Designing a minibinder against a Snodgrassella transcriptional regulator

Our target is a helix-turn-helix transcriptional regulator from Snodgrassella.

Here is its sequence: MTNKNKTKDNTILAMRAQRTLKDLGVNLLIPQDSKQWKSFICNLRVNLLGLSAEEFWEILGLSRSSGVKYESSDRSYSRQPNRKLMLLIAKSFNLSWEPLNQVFD

And here is the starting minibinder: PSKEELAAEMAKEVVRKLAEIFGVDSDNVEAGILKVKGIDINVMPSGSQVVVVVKTPKGKKAKQFDAPQDLDKAVEFAKKIVEEN

This is the structural model for those sequences.
């Protein structure tokens, strides 16, 4: 069972991360090309948010060890992010994501 | 080339131009990273735009630029921040 204090800390970290992006004044778009998703995640975590792997992935409900595979380009150790993960990232950090069919619904 | 490909190429070119301006080697053009005297410049594509992040001792500044037409503006944004520090 998830520790209640740990869950509250992750919510606070998520809100702080959203505030960081807002204060920087950037409106990030998740790339449509899935080959760019790994680098996008790493850039978001390290360069924009300044979060440790543990902090970032626990905000998303994943362990550090599971999450770092999504950032790795090492073929034997990596896992390709999928659409569900990118949607979760977008929701958690209040990012924009416009799929290929970006016409008004 | 797609809008996202143009943004990725612009991000690399911004790093190359800044490295030339400041006379430093860019070890990580593909990663979009450049270091100039304790100032970190990170350039990443985002959709059809490029985000430039400059980390100084005073704090972090960032701005988005349209690709490819805003290449010079992106370079100038980072250049000014470095020169003011």
């Amino acid at each position: 069972m998830t520790n209640k204090n740990k869950t509250k800390d992750n919510t606070i970290l998520a809100m702080r991360a959203q505030r960081t992006l807002k204060d920087l004044g950037v409106n990030l778009l998740i790339p449509q090309d899935s080959k760019q998703w790994k680098s996008f995640i790493c850039n978001l975590r390290v360069n924009l948010l300044g979060l440790s792997a543990e902090e970032f992935w626990e905000i998303l409900g994943l362990s550090r060890s599971s999450g770092v595979k999504y950032e790795s380009s090492d073929r034997s150790y990596s896992r390709q992010p999928n659409r569900k993960l990118m949607l979760l990232i977008a929701k958690s950090f209040n990012l924009s994501w416009e799929p290929l069919n970006q016409v008004f619904d | 080339p797609s809008k996202e490909e143009l943004a990725a190429e612009m991000a690399k070119e911004v790093v190359r131009k800044l490295a030339e301006i400041f006379g430093v080697d860019s070890d990580n053009v593909e990663a979009g990273i450049l270091k100039v005297k304790g100032i970190d410049i990170n350039v990443m594509p985002s959709g059809s735009q490029v985000v430039v992040v400059v980390k100084t001792p005073k704090g972090k500044k960032a701005k988005q630029f349209d690709a490819p037409q805003d290449l010079d503006k992106a370079v100038e944004f980072a250049k000014k921040i470095v020169e003011e520090n």

Every structure and binding outcome that follows is predicted by computation, and none is measured.

We begin with K63H, on the binder's fourth strand, where the lysine only grazes the target's V26. Compared with the parent, meaning the best design so far, the mutation is predicted to be harmless. The histidine makes no lasting contact, and there was probably little to lose. With no gain, we keep K63.

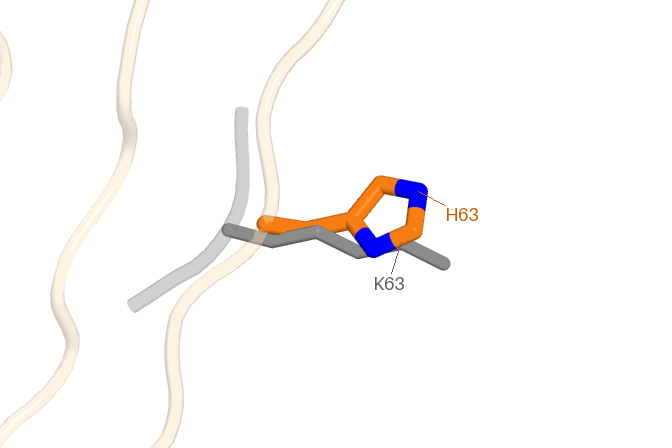
The binder's K63H, with the old side chain gray and the new one orange; target residues, blue in close-ups, are too distant to appear here. Each close-up shows one of several predicted models, with close polar atoms joined by dashes; the text goes by what most predictions agree on, which may be fewer bonds.

Next come E4H, K60M and A62F together. E4, on the first helix, lies against the target's P31 and Q32 and hydrogen bonds to the backbone of Q32 and D33. K60 and A62, on strand four, both touch the target's L24, and K60 also bonds to the backbone of its L48. Predicted binding is far weaker. The binder can no longer be placed reliably, so we cannot tell which mutation is responsible.

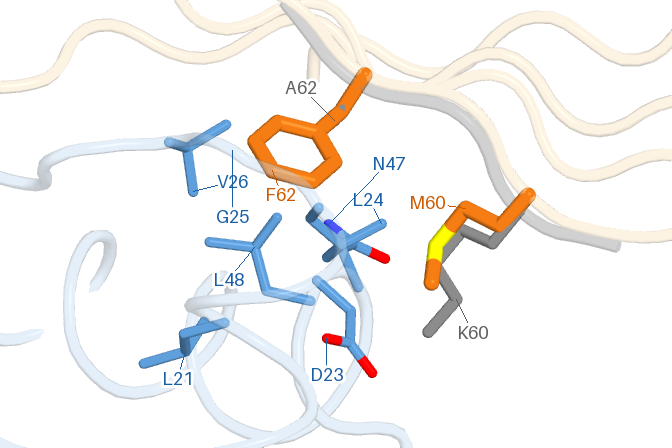
K60M and A62F, laid onto the parent's pose near target residues L24, V26, N47 and L48.

Now take A62I alone, replacing the alanine that rests on the target's L24. This is predicted to be severely damaging, and no dependable pose emerges. A larger hydrophobic group can look attractive beside a leucine, but the likely reading is that the strand lies too close to the target here to admit a branched side chain.

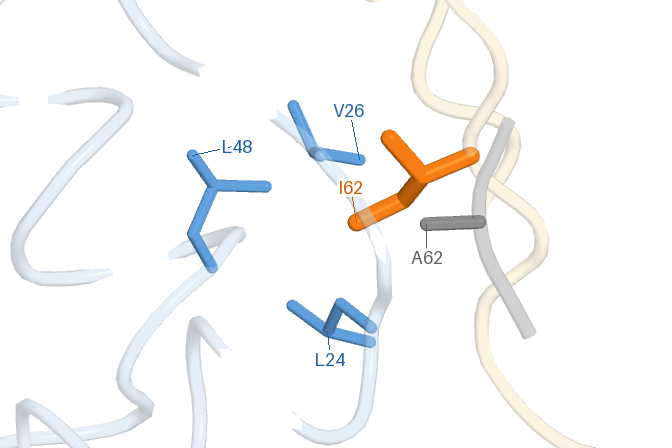
A62I beside the target's L24, V26 and L48.

K61E reverses a charge one step back along the strand, at a lysine with no persistent target contact. It is predicted to be tolerated. The glutamate finds no partner either, probably because neighboring side chains on a strand point to opposite faces. The parent stays as it is.

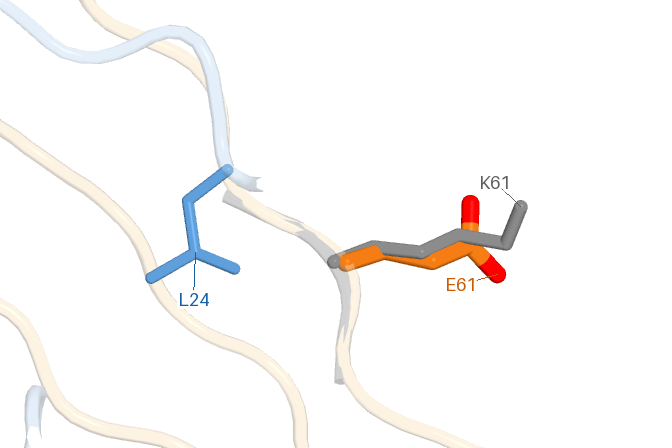
K61E, shown with the target's L24.

Another variant combines P1M, Q64N and E84Q. P1, at the binder's tip, and E84, in its second helix, do not engage the target. Q64, on strand four, sits against the target's V26 and N27 and hydrogen bonds to the N27 backbone. Predicted binding is essentially unchanged. The shorter amide keeps those contacts, and the binder's S46 gains a bond to the same backbone, without evident benefit. Nothing is carried forward.

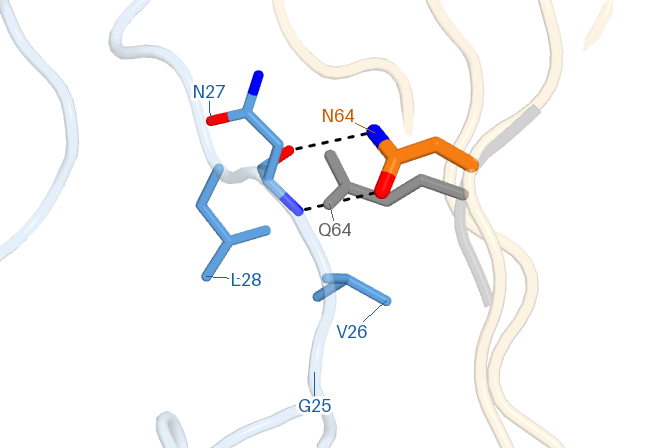
Q64N alongside target residues G25 through L28.

With E4D we shorten the helix residue that meets the target's P31, Q32 and D33. The change is predicted to be neutral, so E4 stays. The aspartate lies against the target's D33 and Q36 and bonds to Q36 through its own backbone, while the binder's S48 picks up hydrogen bonds to the target's E98. These gains may offset the lost contacts and the like charge near D33.

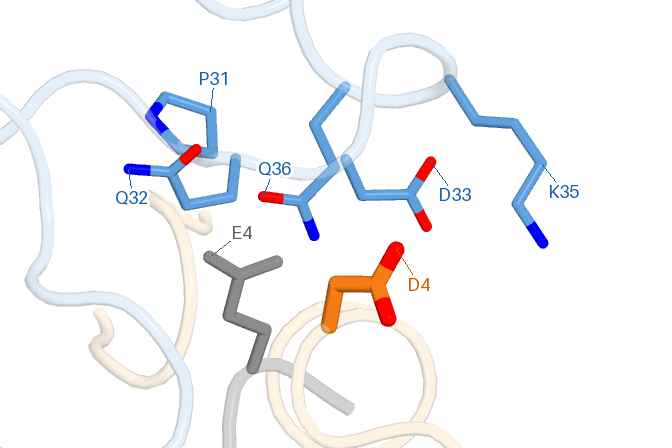
E4D among the target's P31, Q32, D33 and Q36.

Consider G47Y, A62V and Q64S. G47, in a binder loop, brushes the target's L29, while A62 meets its L24 and Q64 its V26 and N27. The set is predicted to impair binding, and the pose becomes uncertain. Crowding by valine would fit the isoleucine result, though losing a flexible glycine or shortening residue 64 could also matter.

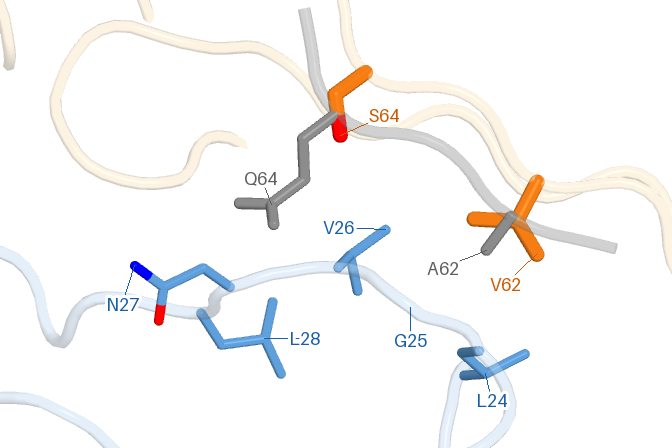
Q64S and A62V with target residues L24 through L28.

Then we have K55N, K60E and K61A. K55, on strand three, leans on the target's N47, K60 reaches its L24 and the backbone of L48, and K61 has no regular partner. The combination is predicted to be very harmful, leaving no trustworthy model of the complex. K60E is a plausible suspect, since a carboxylate cannot replace lysine as a donor to a backbone carbonyl, but it is not tested alone.

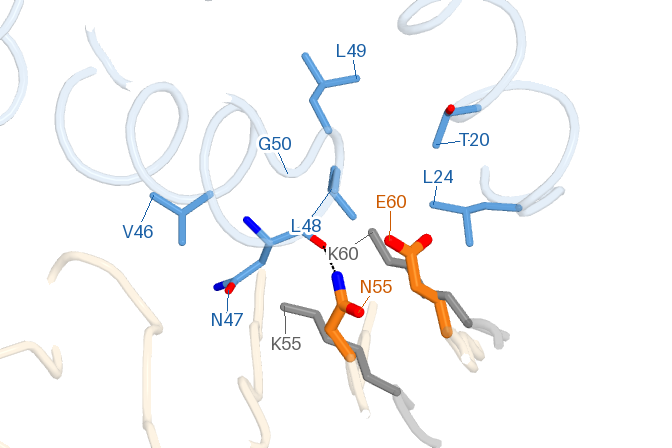
K60E and K55N near the target's L24, N47 and L48.

A31R, A62M and K63I change a loop alanine that skims the target's N43, the alanine on its L24, and the lysine at the edge of its V26. Predicted binding is much weaker. Without a reliable pose we have no new contacts to read, although extra bulk at 62 is again a candidate cause.

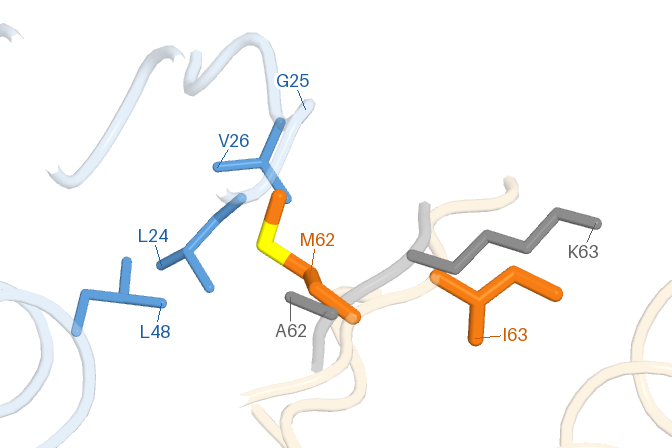
A62M and K63I, laid onto the parent's pose beside target residues L24, G25, V26 and L48.

Still working from the starting design, we turn to M44F on strand two. The methionine nestles against the target's F40, N43 and L48. This mutation is predicted to improve binding greatly, and it gives us a new parent. Phenylalanine packs against N43 and L48, though no longer F40. Elsewhere, the binder's S48 backbone bonds to the target's E98, and E4 loses its packing against the target's P31 and Q32 and its bond to D33. A broad, rigid ring probably fits this patch better than a flexible chain does.

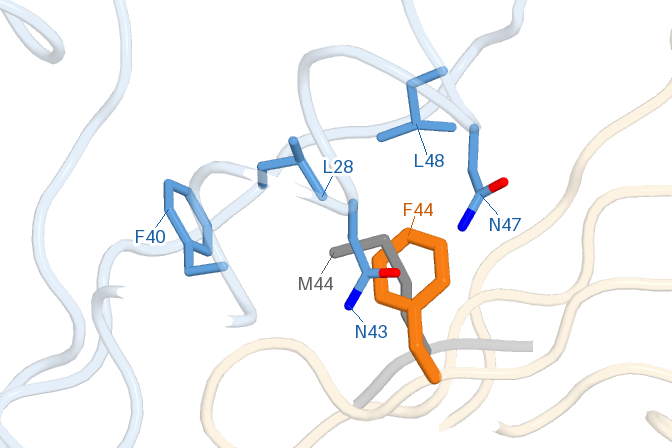
M44F with the target's L28, F40, N43, N47 and L48.

On that parent come S2N, E4H and S46F. S2, near the binder's amino terminus, has no stable contact. E4 now touches the target's Q36, close to the like charge of its E98, and S46, on strand two, lightly meets its L28, L29 and F40. The variant is predicted to be highly damaging and has no well-defined placement. Despite the hydrophobic neighbors, there may be no room for a ring at 46, though the other mutations cloud that inference.

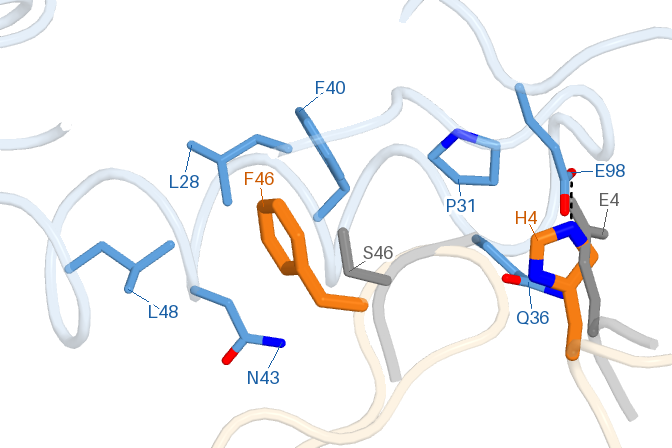
S46F and E4H near target residues L28, P31, Q36, F40 and E98.

What about Q49M, V53L and A62G? On strand three, Q49 grazes the target's N27, and V53 its N47 and L48. A62 still rests on its L24. Together they are predicted to impair binding sharply. M49 has no lasting contact, L53 reaches the target's L24 and L48, and G62 only brushes L24 through V26. The binder's N42 gains a bond to the target's N47 and E4 meets its D33, but K60 loses a bond to the N47 backbone. Perhaps alanine's methyl group is missed, or the leucine disturbs its neighbors.

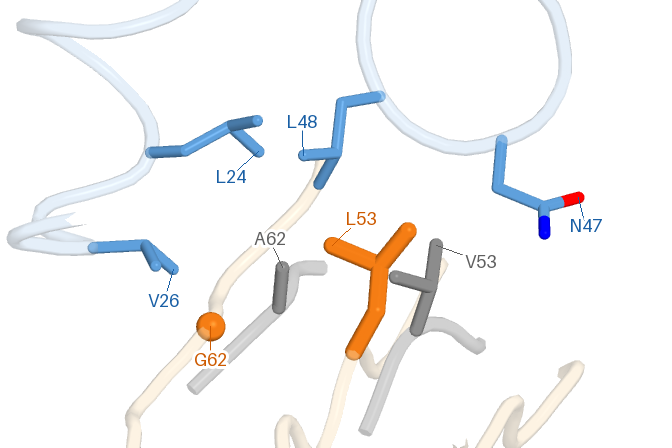
V53L and A62G with the target's L24, V26, N47 and L48.

Now we try L6Q, V51I and Q64D. L6, in helix one, does not engage the target. V51, on strand three, just reaches the target's L28 and L48, and Q64 holds its V26 and N27. Predicted binding is stronger, and all three mutations join F44 in the parent. Q6 remains free, I51 packs against the target's V26, and D64 keeps the glutamine's contacts, including the N27 backbone bond. Isoleucine's extra carbon may fill a hydrophobic gap, but we cannot assign it the credit alone.

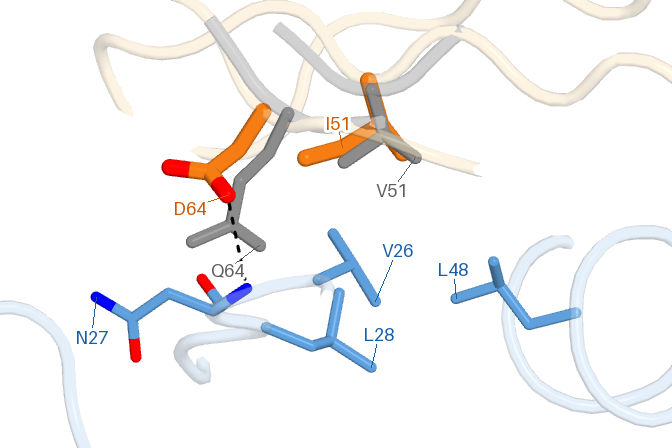
Q64D and V51I beside target residues V26, N27, L28 and L48.

S46L, S48D and K80E follow. S46 lightly touches a target patch that includes L28, L29, P31 and F40. S48, in the adjoining loop, bonds to the target's E98 through both backbone and side chain, while K80, in helix two, has no partner. This is predicted to be very harmful, and the complex cannot be modelled with confidence. Aspartate would be expected to repel E98, and leucine may crowd position 46.

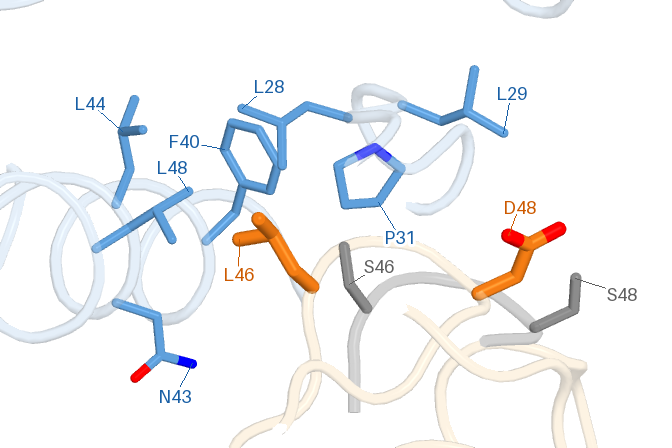
S46L and S48D with the target's L28, L29, P31 and F40.

Next are F44S, Q49F and I51L. In this parent F44 lies on the target's N43, N47 and L48, Q49 skims its N27 and L29, and I51 meets its V26. Predicted binding is far weaker, with no credible pose. Serine probably leaves bare the surface that the ring covered, although the changes on strand three may add to the loss.

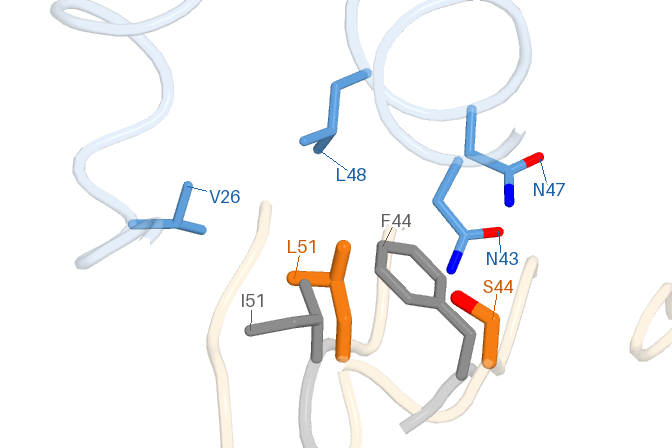
F44S and I51L near target residues V26, N43, N47 and L48.

Another combination is F44M, Q49A and V53N. F44 and Q49 start from those same contacts, and V53 is at the fringe of the target's N47 and L48. The variant is predicted to be strongly damaging. The binder shifts, with M44 against the target's L28, F40, N43 and L48, A49 disengaged, and N53 touching L48 and bonding to the N47 backbone. E4 returns to the target's P31 and Q32, while the binder's G47 and S48 lose bonds to Q36 and E98, respectively. This fits the earlier preference for phenylalanine, which may favor a pose that lets the loop engage.

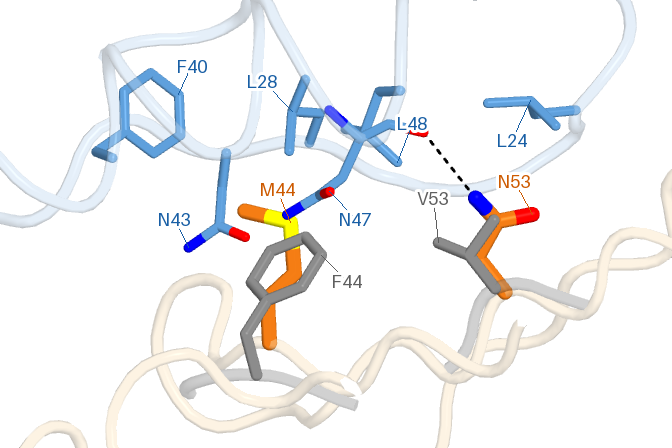
F44M and V53N among the target's L28, F40, N43, N47 and L48.

F44T, K61F and D64H alter that same ring, a lysine that brushes the target's L24, and the aspartate on its V26 and N27. They are predicted to impair binding greatly. T44 hydrogen bonds to the target's N43 but lacks the ring's packing, and F61 finds no partner. H64 keeps V26 and the N27 backbone bond, while the binder's E4 loses the target's Q36 and S48 loses a bond to its E98. A polar contact at 44 seems a poor substitute for hydrophobic coverage, though that change is not isolated.

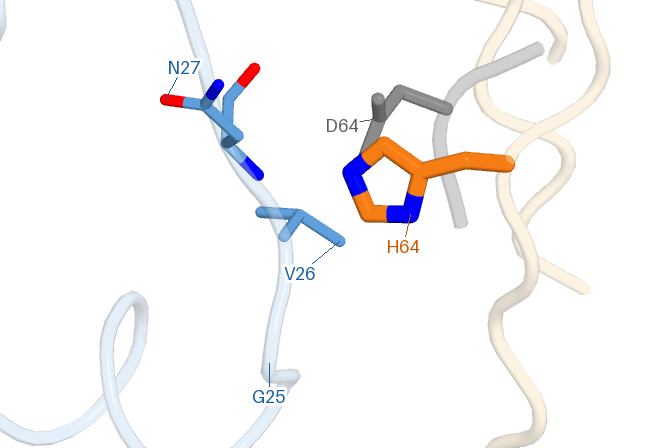
D64H beside the target's G25, V26 and N27.

We move to A8E in helix one, D66Q on strand four and E76N in helix two. None of the old residues holds a steady contact with the target. The set is predicted to be advantageous, and this variant becomes the parent. The new residues make no steady contact either, yet the binder's N42 gains a hydrogen bond to the target's N47, and Q49 gains one to the backbone of its L29. The effect appears indirect, and the contacts do not explain how it arises.

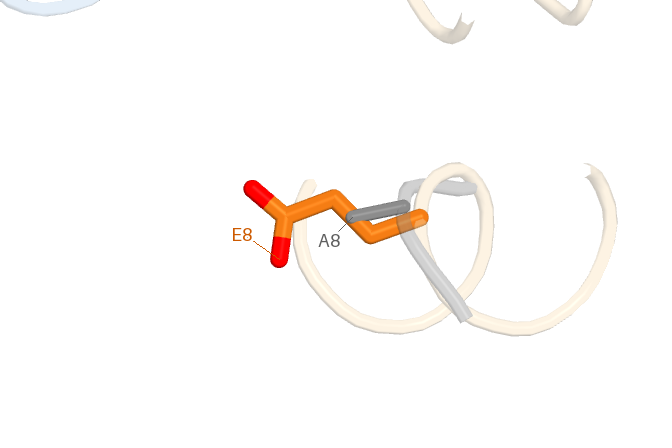
A8E on the binder, with no target residue near enough to draw.

E4A trims a glutamate that by now only grazes the target's D33 and Q36. It is predicted to be harmless, and the parent is retained. Alanine makes just a glancing contact with Q36, which suggests that this side chain contributes little in the present pose.

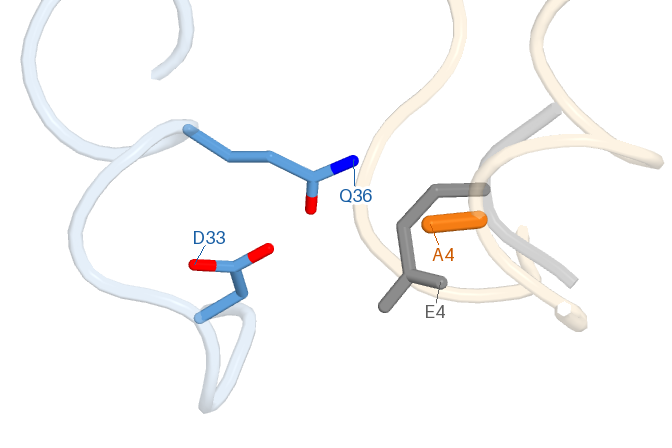
E4A with target residues D33 and Q36.

The best design overall therefore carries L6Q, A8E, M44F, V51I, Q64D, D66Q and E76N. Its predicted binding is far stronger than that of the starting design, and its interface is modelled with confidence.

Here is its sequence: PSKEEQAEEMAKEVVRKLAEIFGVDSDNVEAGILKVKGIDINVFPSGSQVIVVVKTPKGKKAKDFQAPQDLDKAVNFAKKIVEEN

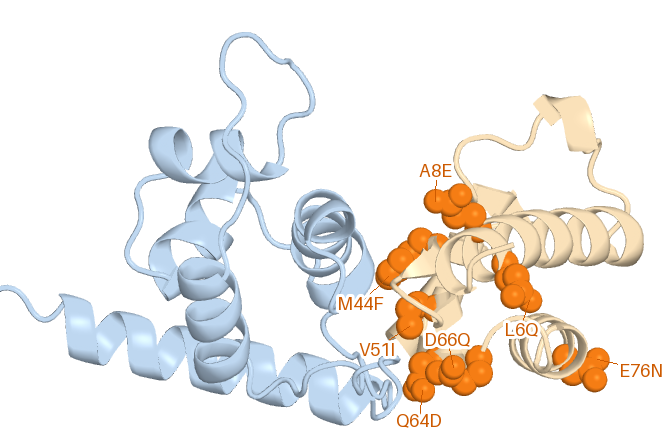
The whole final complex, with the target pale blue, the binder pale orange and the side chains that differ from the start as orange spheres.

So what does this target want? The predictions favor a sheet that presents closely fitted hydrophobic groups. The clearest case is phenylalanine at binder position 44, against the target's N43 and L48. Alongside it are isoleucine at 51, against the target's V26 and L28, and alanine at 62, against its L24.

Around that center, they favor polar groups that can hydrogen bond. The binder's K60 reaches the target backbone at N47 and L48, Q49 reaches it at N27 and L29, and D64 at N27, a job that glutamine and asparagine also do. The binder's N42 pairs with the target's N47, and the small loop residues G47 and S48 bond to its Q36 and E98, respectively.

The predictions leave some freedom at binder positions 4, 61 and 63, and argue directly against isoleucine at 62. With less certainty, because the mutations come in groups, they also argue against other large residues or glycine at 62, small polar residues at 44, bulk at 46, replacing the valine at 53, and acidic side chains at 48 or 60.